# Tuning a minibinder against a DUF6908 protein

The target is a DUF6908 domain-containing protein from Methanosarcinales.

Target sequence: MDIYQRNFNRLVKLGIINEKGELQFKEALKIQKKHYMDLNFDYLEKDEQGDVIAMAHNYIQNGDVMADPDMQIRIIPEMHSIEAMTFQTSNPPIYQQVYPDPKHVNPKVKKELNSFLEMWLKNLIDQGFKLDQQQAVCEG

Starting minibinder: DLDERLKVLKNPEQRKKVERFIKNPGDLQAFQVAMVKIVKSVPEERREKVRRLYSYLKEEMHEYLINQ

Modelled complex:
Amino acid sequence: MDIYQRNFNRLVKLGIINEKGELQFKEALKIQKKHYMDLNFDYLEKDEQGDVIAMAHNYIQNGDVMADPDMQIRIIPEMHSIEAMTFQTSNPPIYQQVYPDPKHVNPKVKKELNSFLEMWLKNLIDQGFKLDQQQAVCEG
Amino acid sequence: DLDERLKVLKNPEQRKKVERFIKNPGDLQAFQVAMVKIVKSVPEERREKVRRLYSYLKEEMHEYLINQ
Repeated sequence: MDIYQRNFNRLVKLGIINEKGELQFKEALKIQKKHYMDLNFDYLEKDEQGDVIAMAHNYIQNGDVMADPDMQIRIIPEMHSIEAMTFQTSNPPIYQQVYPDPKHVNPKVKKELNSFLEMWLKNLIDQGFKLDQQQAVCEG
Repeated sequence: DLDERLKVLKNPEQRKKVERFIKNPGDLQAFQVAMVKIVKSVPEERREKVRRLYSYLKEEMHEYLINQ
């Protein structure tokens, strides 16, 4: 089982997708856990491989929504896989792309961001983040 | 052996398409889209074998790109 399939299974364990890779929210989801930054998911688009979402820990600074971090990820149900696409923080401003354009890949960024995603998802599971029908915020 | 692994793909046109991507690995997203379409086109009992082919090829293409 490769890293992309392991991370798919972790997203299932968090309750964000089911075992078929279907999103368990429509437009937006917020998961709150005492002592941790809110975890936010946003639906971004659907492409030929599957859904693209954002996953972020956000905080408010002077009325602005800040990211620490925000990752765009692609869900590929037919491959039982997810992959990292972008990584972004607000302080310091950092932005990384696995795919700088439709035709090109940055293979070092691809490796680094998918490894970071693995660590982050493992930490979220260990910290007890999980989609709960009572805690879901269904706002677009 | 790559030729043996590609026998998972019964459709010769699909095999040719995959071979072209292997020889020109810079367009990884087009390869990923093509493989999704191939998985959808095969009977359920062969899909896991095609997914294993995809995982193998993706790792080979990644190693090639890293070493360039």

Every structure and binding effect described here was predicted by computer, not measured.

## Step 1: Q32R

The predicted affinity conferred by Q32R trailed that of the starting design, which remained the template, the best design so far. In binder helix 3, Q32 had hydrogen-bonded to target Q49, E83 and Y99. The arginine variant could not be placed reliably on the target. Glutamine both donates and accepts hydrogen bonds, and a longer, charged donor may fit those partners poorly.

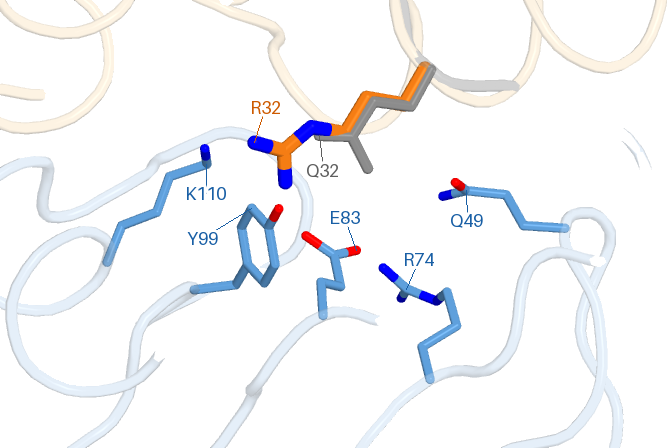
Q32R laid onto the earlier pose, with the old side chain gray, the new one orange, and target Q49, R74, E83, Y99 and K110 blue. The close-ups each come from a single predicted structure, whose polar contacts are dashed; the description keeps to bonds found in a majority of the models.

## Step 2: Q29D+L65F

With Q29D+L65F on the binder, predicted affinity decreased. Q29, in helix 3, had hydrogen-bonded to target R74 and the backbone of P102 while resting against Y99. L65, in helix 4, had touched target P107. No dependable binding geometry emerged. Aspartate may be too short to replace the glutamine, but this step could not separate the two mutations.

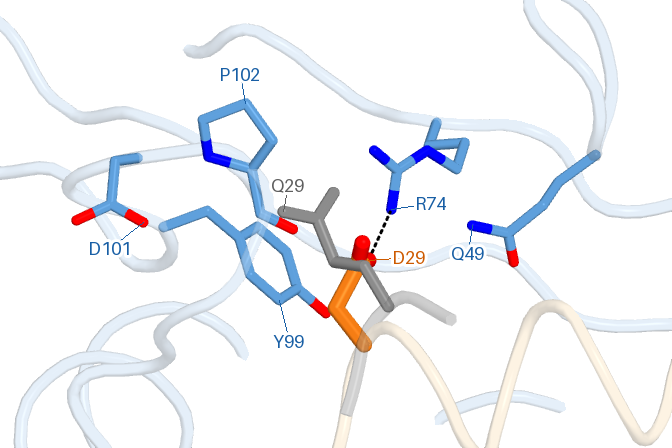
Q29D with target Q49, R74, Y99, D101 and P102.

## Step 3: K40E

The modelled interface after K40E was less stable. K40, in helix 3, had lain against target E78, and the variant's position on the target was uncertain. Reversing the charge probably set two acidic side chains against each other.

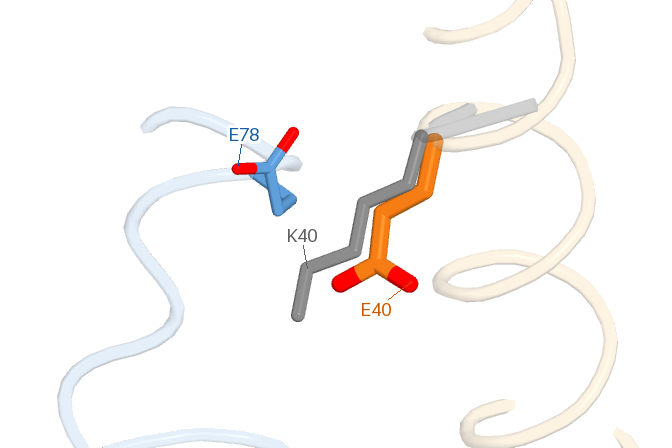
K40E beside target E78.

## Step 4: H62R

H62R was predicted to render the binder less potent at binding the target. The histidine in helix 4 had rested on target P107, whereas arginine yielded no trustworthy complex. A long, positive side chain may be unwelcome so near target K110 and K111.

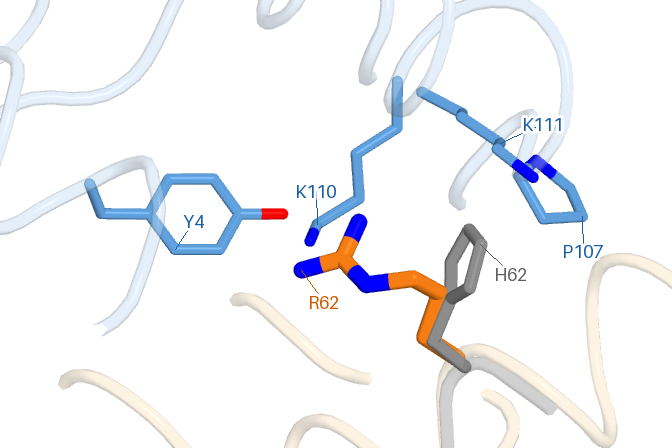
H62R laid onto the earlier pose, with target Y4, P107, K110 and K111.

## Step 5: V33E

The computed effect of V33E was unfavorable for binding. V33, in helix 3, had nestled against target E48 and Q49. The variant's contacts could not be assigned with confidence, though repulsion between the new glutamate and target E48 is a reasonable explanation.

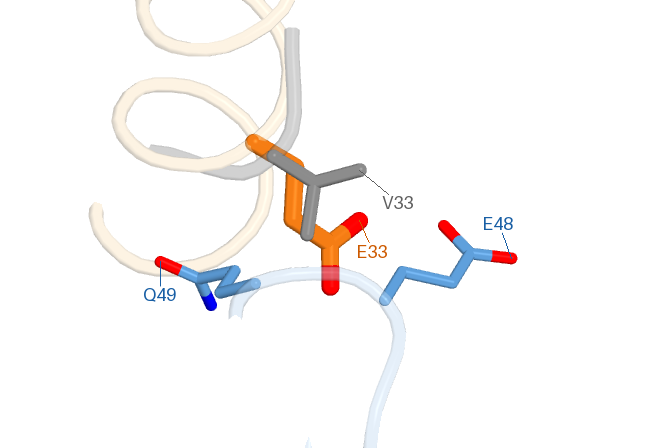
V33E beside target E48 and Q49.

## Step 6: S55P+H62L

The predicted affinity conferred by S55P+H62L, both in helix 4, fell short of the template's. S55 had hydrogen-bonded to target D2, and H62 had met target P107. How the variant would dock was unclear. Proline lacks serine's hydroxyl and tends to disrupt helices, which made it a suspect, but leucine's own effect was not isolated.

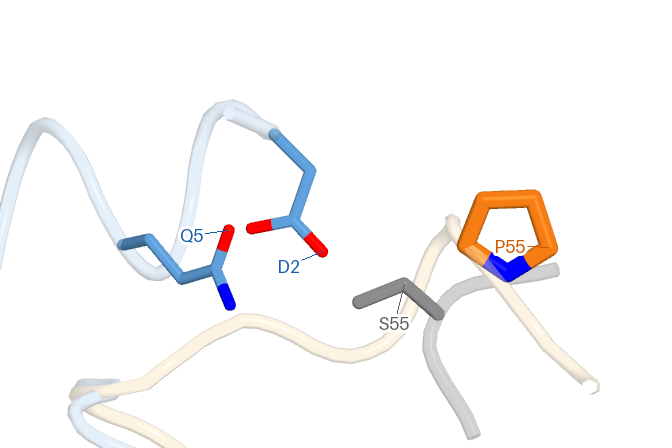
S55P laid onto the earlier pose, with target D2 and Q5.

## Step 7: K58M+L65F

With K58M+L65F in helix 4, predicted affinity increased, and this variant became the template. K58 had leaned on target Y4, while M58 only grazed target Y99 and K110. L65 had met target P107, while F65 just brushed target K103, H104 and V105.

Helix 3 adjusted too. Binder L28 traded target K110 for Y99 and K103. Binder Q29 let go of target R74 and Y99 and formed a backbone-to-backbone hydrogen bond with P102. These exchanges did not clearly explain the gain, and neither mutation could be credited alone.

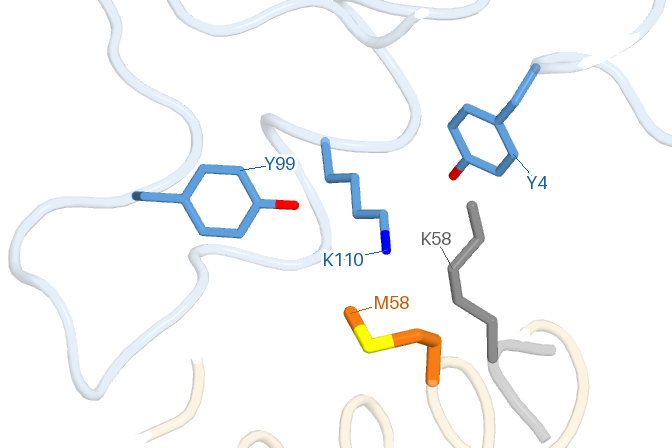
K58M with target Y4, Y99 and K110.

## Step 8: V33I+I66N

The modelled interface after V33I+I66N was about as stable as before, so the template stayed. Position 33, in helix 3, still touched target E48, and position 66, in helix 4, still touched target P107, although binder Q32 lost its hydrogen bond to target Q49. Both positions seemed to allow some variation, unless opposing effects cancelled.

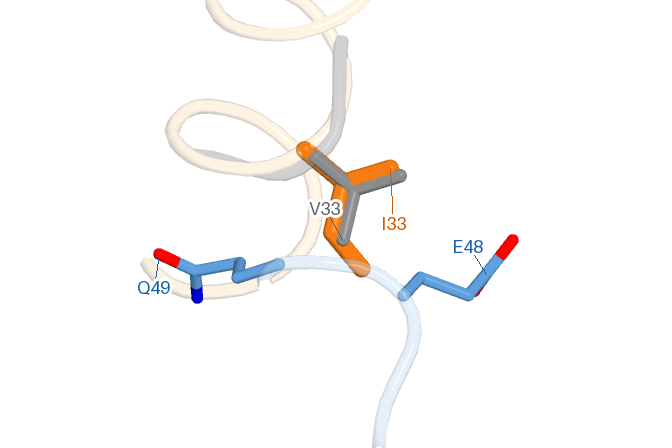
V33I beside target E48 and Q49.

## Step 9: Q29E

Q29E rendered the binder less potent in the prediction. In helix 3, Q29 had sat against target P102, their backbones hydrogen-bonded. E29 instead formed a salt bridge with target R74 and touched Y99, but it also came close to the negatively charged target D47.

Elsewhere, binder Q32 and E48 lost their hydrogen bonds to target Q49 and Q5, respectively, and binder H62 left target P107. Repulsion and these losses apparently outweighed the new salt bridge.

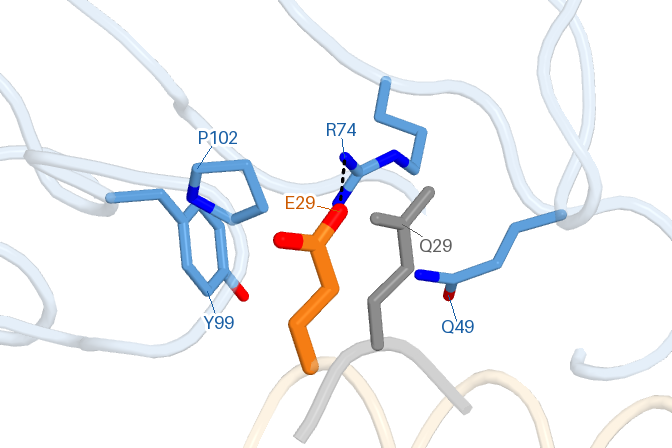
Q29E with target Q49, R74, Y99 and P102.

## Step 10: I66V

The computed effect of I66V was roughly neutral for binding, and the mutation was not kept. Like isoleucine, valine reached target P107 from the end of helix 4, and binder V39 picked up a contact with target E78. Isoleucine's extra carbon seemed to matter little here.

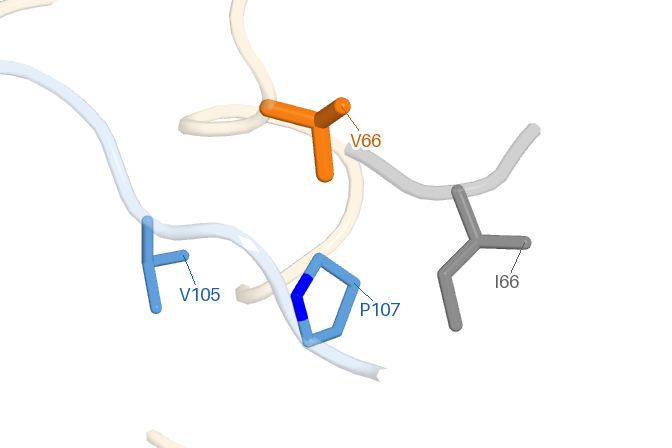
I66V with target V105 and P107, the old binder laid onto the new pose.

## Step 11: D27Y+Q32Y

The predicted affinity conferred by D27Y+Q32Y lagged far behind the template's. D27, in a loop, had only skimmed target P102 and K103, while Q32, in helix 3, had hydrogen-bonded to target Q49 and Y99. The variant found no convincing placement. A bulky ring at 32 may have disrupted that polar site, though the loop mutation could have contributed.

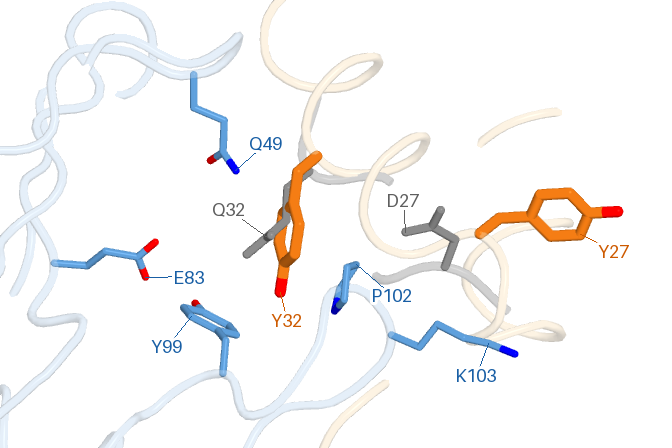
D27Y+Q32Y laid onto the earlier pose, with target Q49, E83, Y99, P102 and K103.

## Step 12: E48Y

With E48Y on the binder, predicted affinity dropped. This helix 4 glutamate had hydrogen-bonded to target Q5, whereas tyrosine made no lasting contact with the target. Binder V39 gained a contact with target E78, but that apparently did not make up for the lost bond.

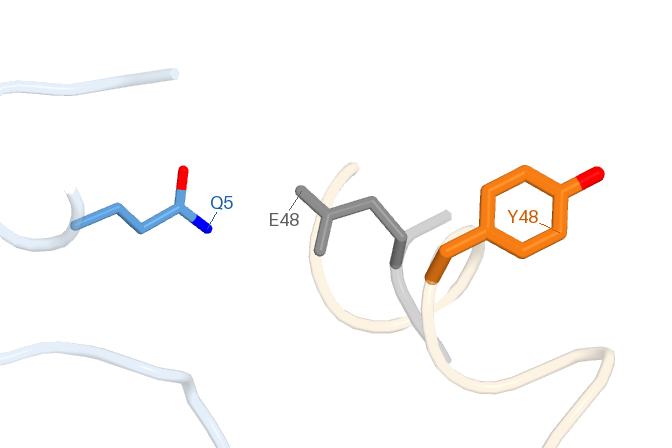
Binder E48Y with target Q5.

## Step 13: F65H

The modelled interface after F65H was far less stable, and the binder's placement became unreliable. F65, in helix 4, had only lightly touched target K103, H104 and V105, so its contacts did not account for so large a loss. Perhaps the position needs a hydrophobic surface that the more polar histidine cannot supply.

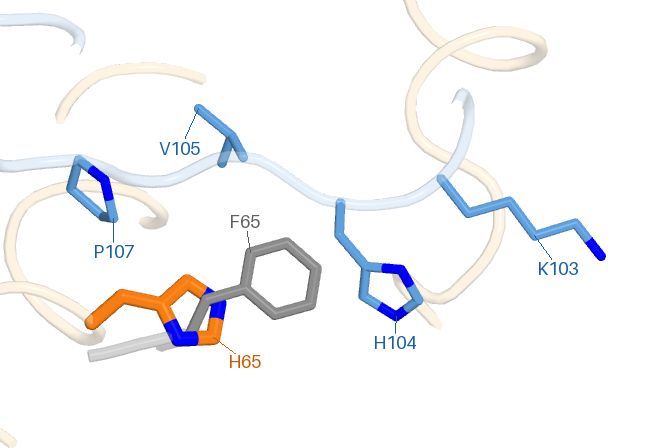
F65H with target K103, H104, V105 and P107.

## Step 14: V39I

V39I was predicted to make the binder more potent, and it joined the template. From helix 3, valine had reached target M79, and isoleucine reached E78 as well. The added carbon probably filled out the fit against this target helix.

Binder Q29 also regained its hydrogen bond to target R74 and its contact with Y99, and now bonded to the P102 backbone through its side chain instead of its own backbone. Binder L28 released target Y99 and K103.

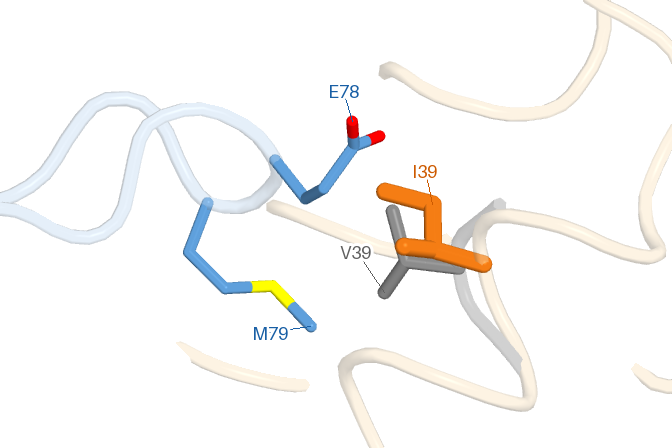
V39I beside target E78 and M79.

## Step 15: H62I

The computed effect of H62I was strongly favorable for binding, and the mutation was carried forward. In the template, this helix 4 histidine had rested on target K111. Isoleucine lay against both K110 and K111, while binder E63 gained a salt bridge to target K111 and binder Q32 settled against target Q49.

Lysine has a long hydrocarbon stem beneath its charged tip. Isoleucine likely suited those stems, leaving the neighboring glutamate to pair with the charge.

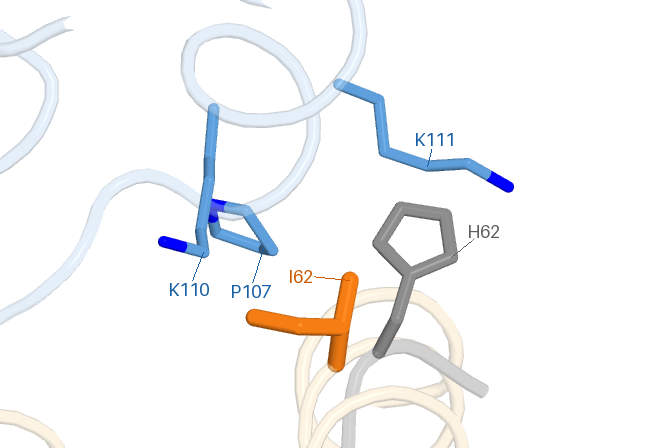
H62I with target P107, K110 and K111.

## Step 16: I39L+E63D

The predicted affinity conferred by I39L+E63D trailed the template's. In helix 3, leucine kept isoleucine's contact with target M79 but lost E78. In helix 4, the shorter aspartate preserved the salt bridge to target K111. The lost contact suggested that side-chain shape mattered at 39, although either mutation could have caused the decline.

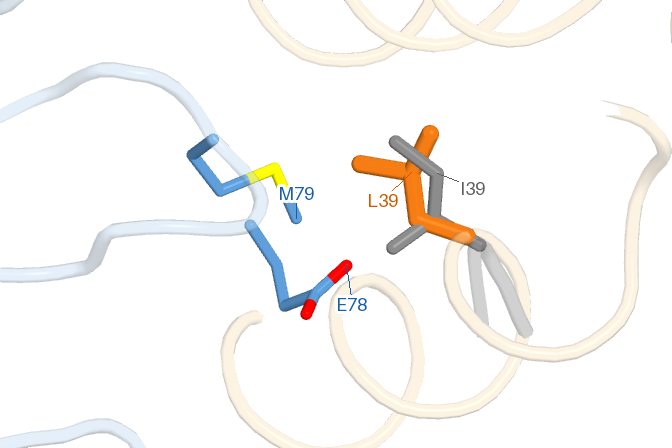
I39L beside target E78 and M79.

## Step 17: R51L

With R51L on the binder, predicted affinity fell sharply. R51, in helix 4, had hydrogen-bonded to the backbone of target E78 and lain against M79. Leucine kept only the M79 contact.

Binder Q32 gained a contact with target M79, but binder D27 and L28 parted from target K103 and K110, respectively, and binder Q29 lost its hydrogen bond to target R74. Arginine's hold on the backbone may therefore have aligned the wider interface.

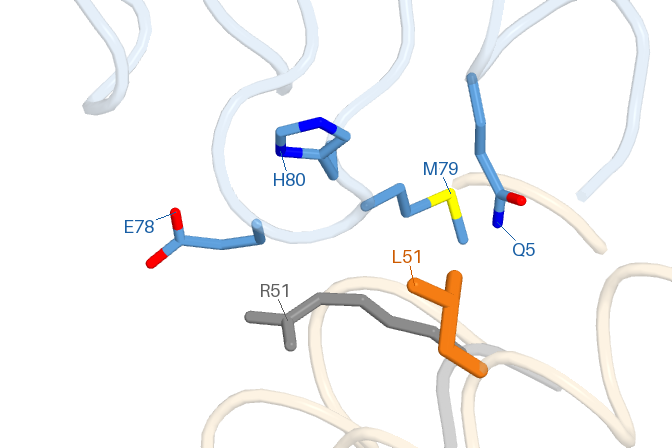
R51L with target Q5, E78, M79 and H80.

## Step 18: Q32H+M35W

The modelled interface after Q32H+M35W, both in helix 3, was much less stable. Q32 had hydrogen-bonded to target Q49, E83 and Y99, while M35 had scarcely reached target M79. No well-defined complex emerged. Histidine may have missed glutamine's partners, tryptophan may have crowded the interface, or both.

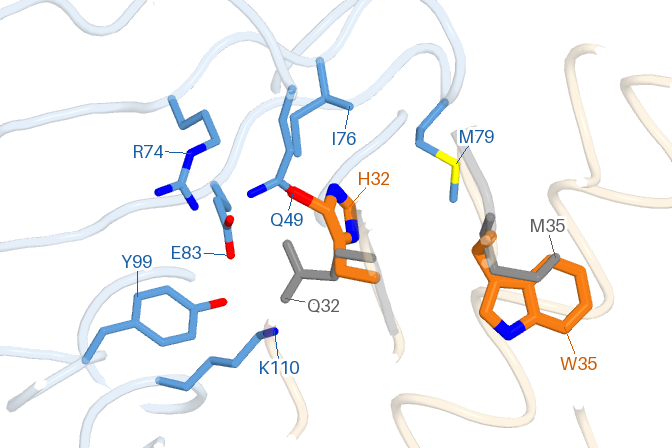
Q32H+M35W with target Q49, R74, I76, M79, E83, Y99 and K110.

## The final design

The best design came from step 15 and carried V39I+K58M+H62I+L65F. Its predicted binding was far better than that of the start, and its interface was modelled with confidence.

Final sequence: DLDERLKVLKNPEQRKKVERFIKNPGDLQAFQVAMVKIIKSVPEERREKVRRLYSYLMEEMIEYFINQ

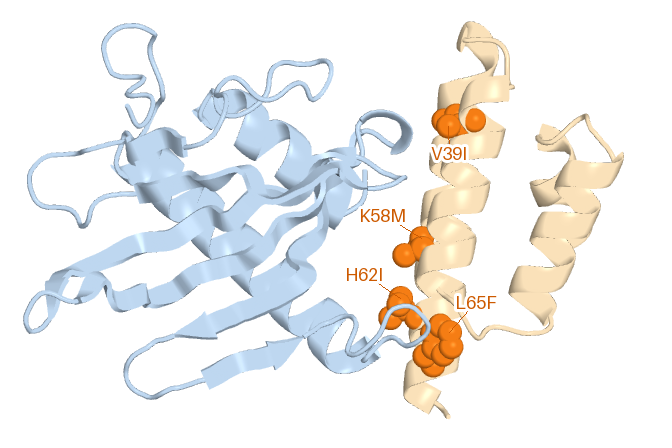
The final complex, with the target pale blue, the binder pale orange, and side chains that differ from the start as orange spheres.

## What this target wants from a binder

The predictions favor neutral amides at binder positions 29 and 32. Q29 linked target R74, Y99 and P102, while Q32 bonded to target Q49, E83 and Y99. Every variant that replaced either fared worse. They also favor arginine at binder position 51, which held the backbone of target E78, and glutamate over tyrosine at binder position 48.

Around these polar contacts, the predictions favor well-fitted hydrophobic side chains: binder I39 against target E78 and M79, and binder I62 against target K110 and K111, with binder E63 supplying an opposite charge. Binder F65 ended up against target V105 and P107, though it arrived with M58 and their separate benefits remained unknown. Binder position 66 appeared more forgiving.

The predictions argue against acidic side chains at binder positions 29, 33 and 40, near target D47, E48 and E78. They also disfavor arginine at binder positions 32 and 62, leucine at 51, histidine at 65 and, less certainly, rings at 32 or proline within helix 4.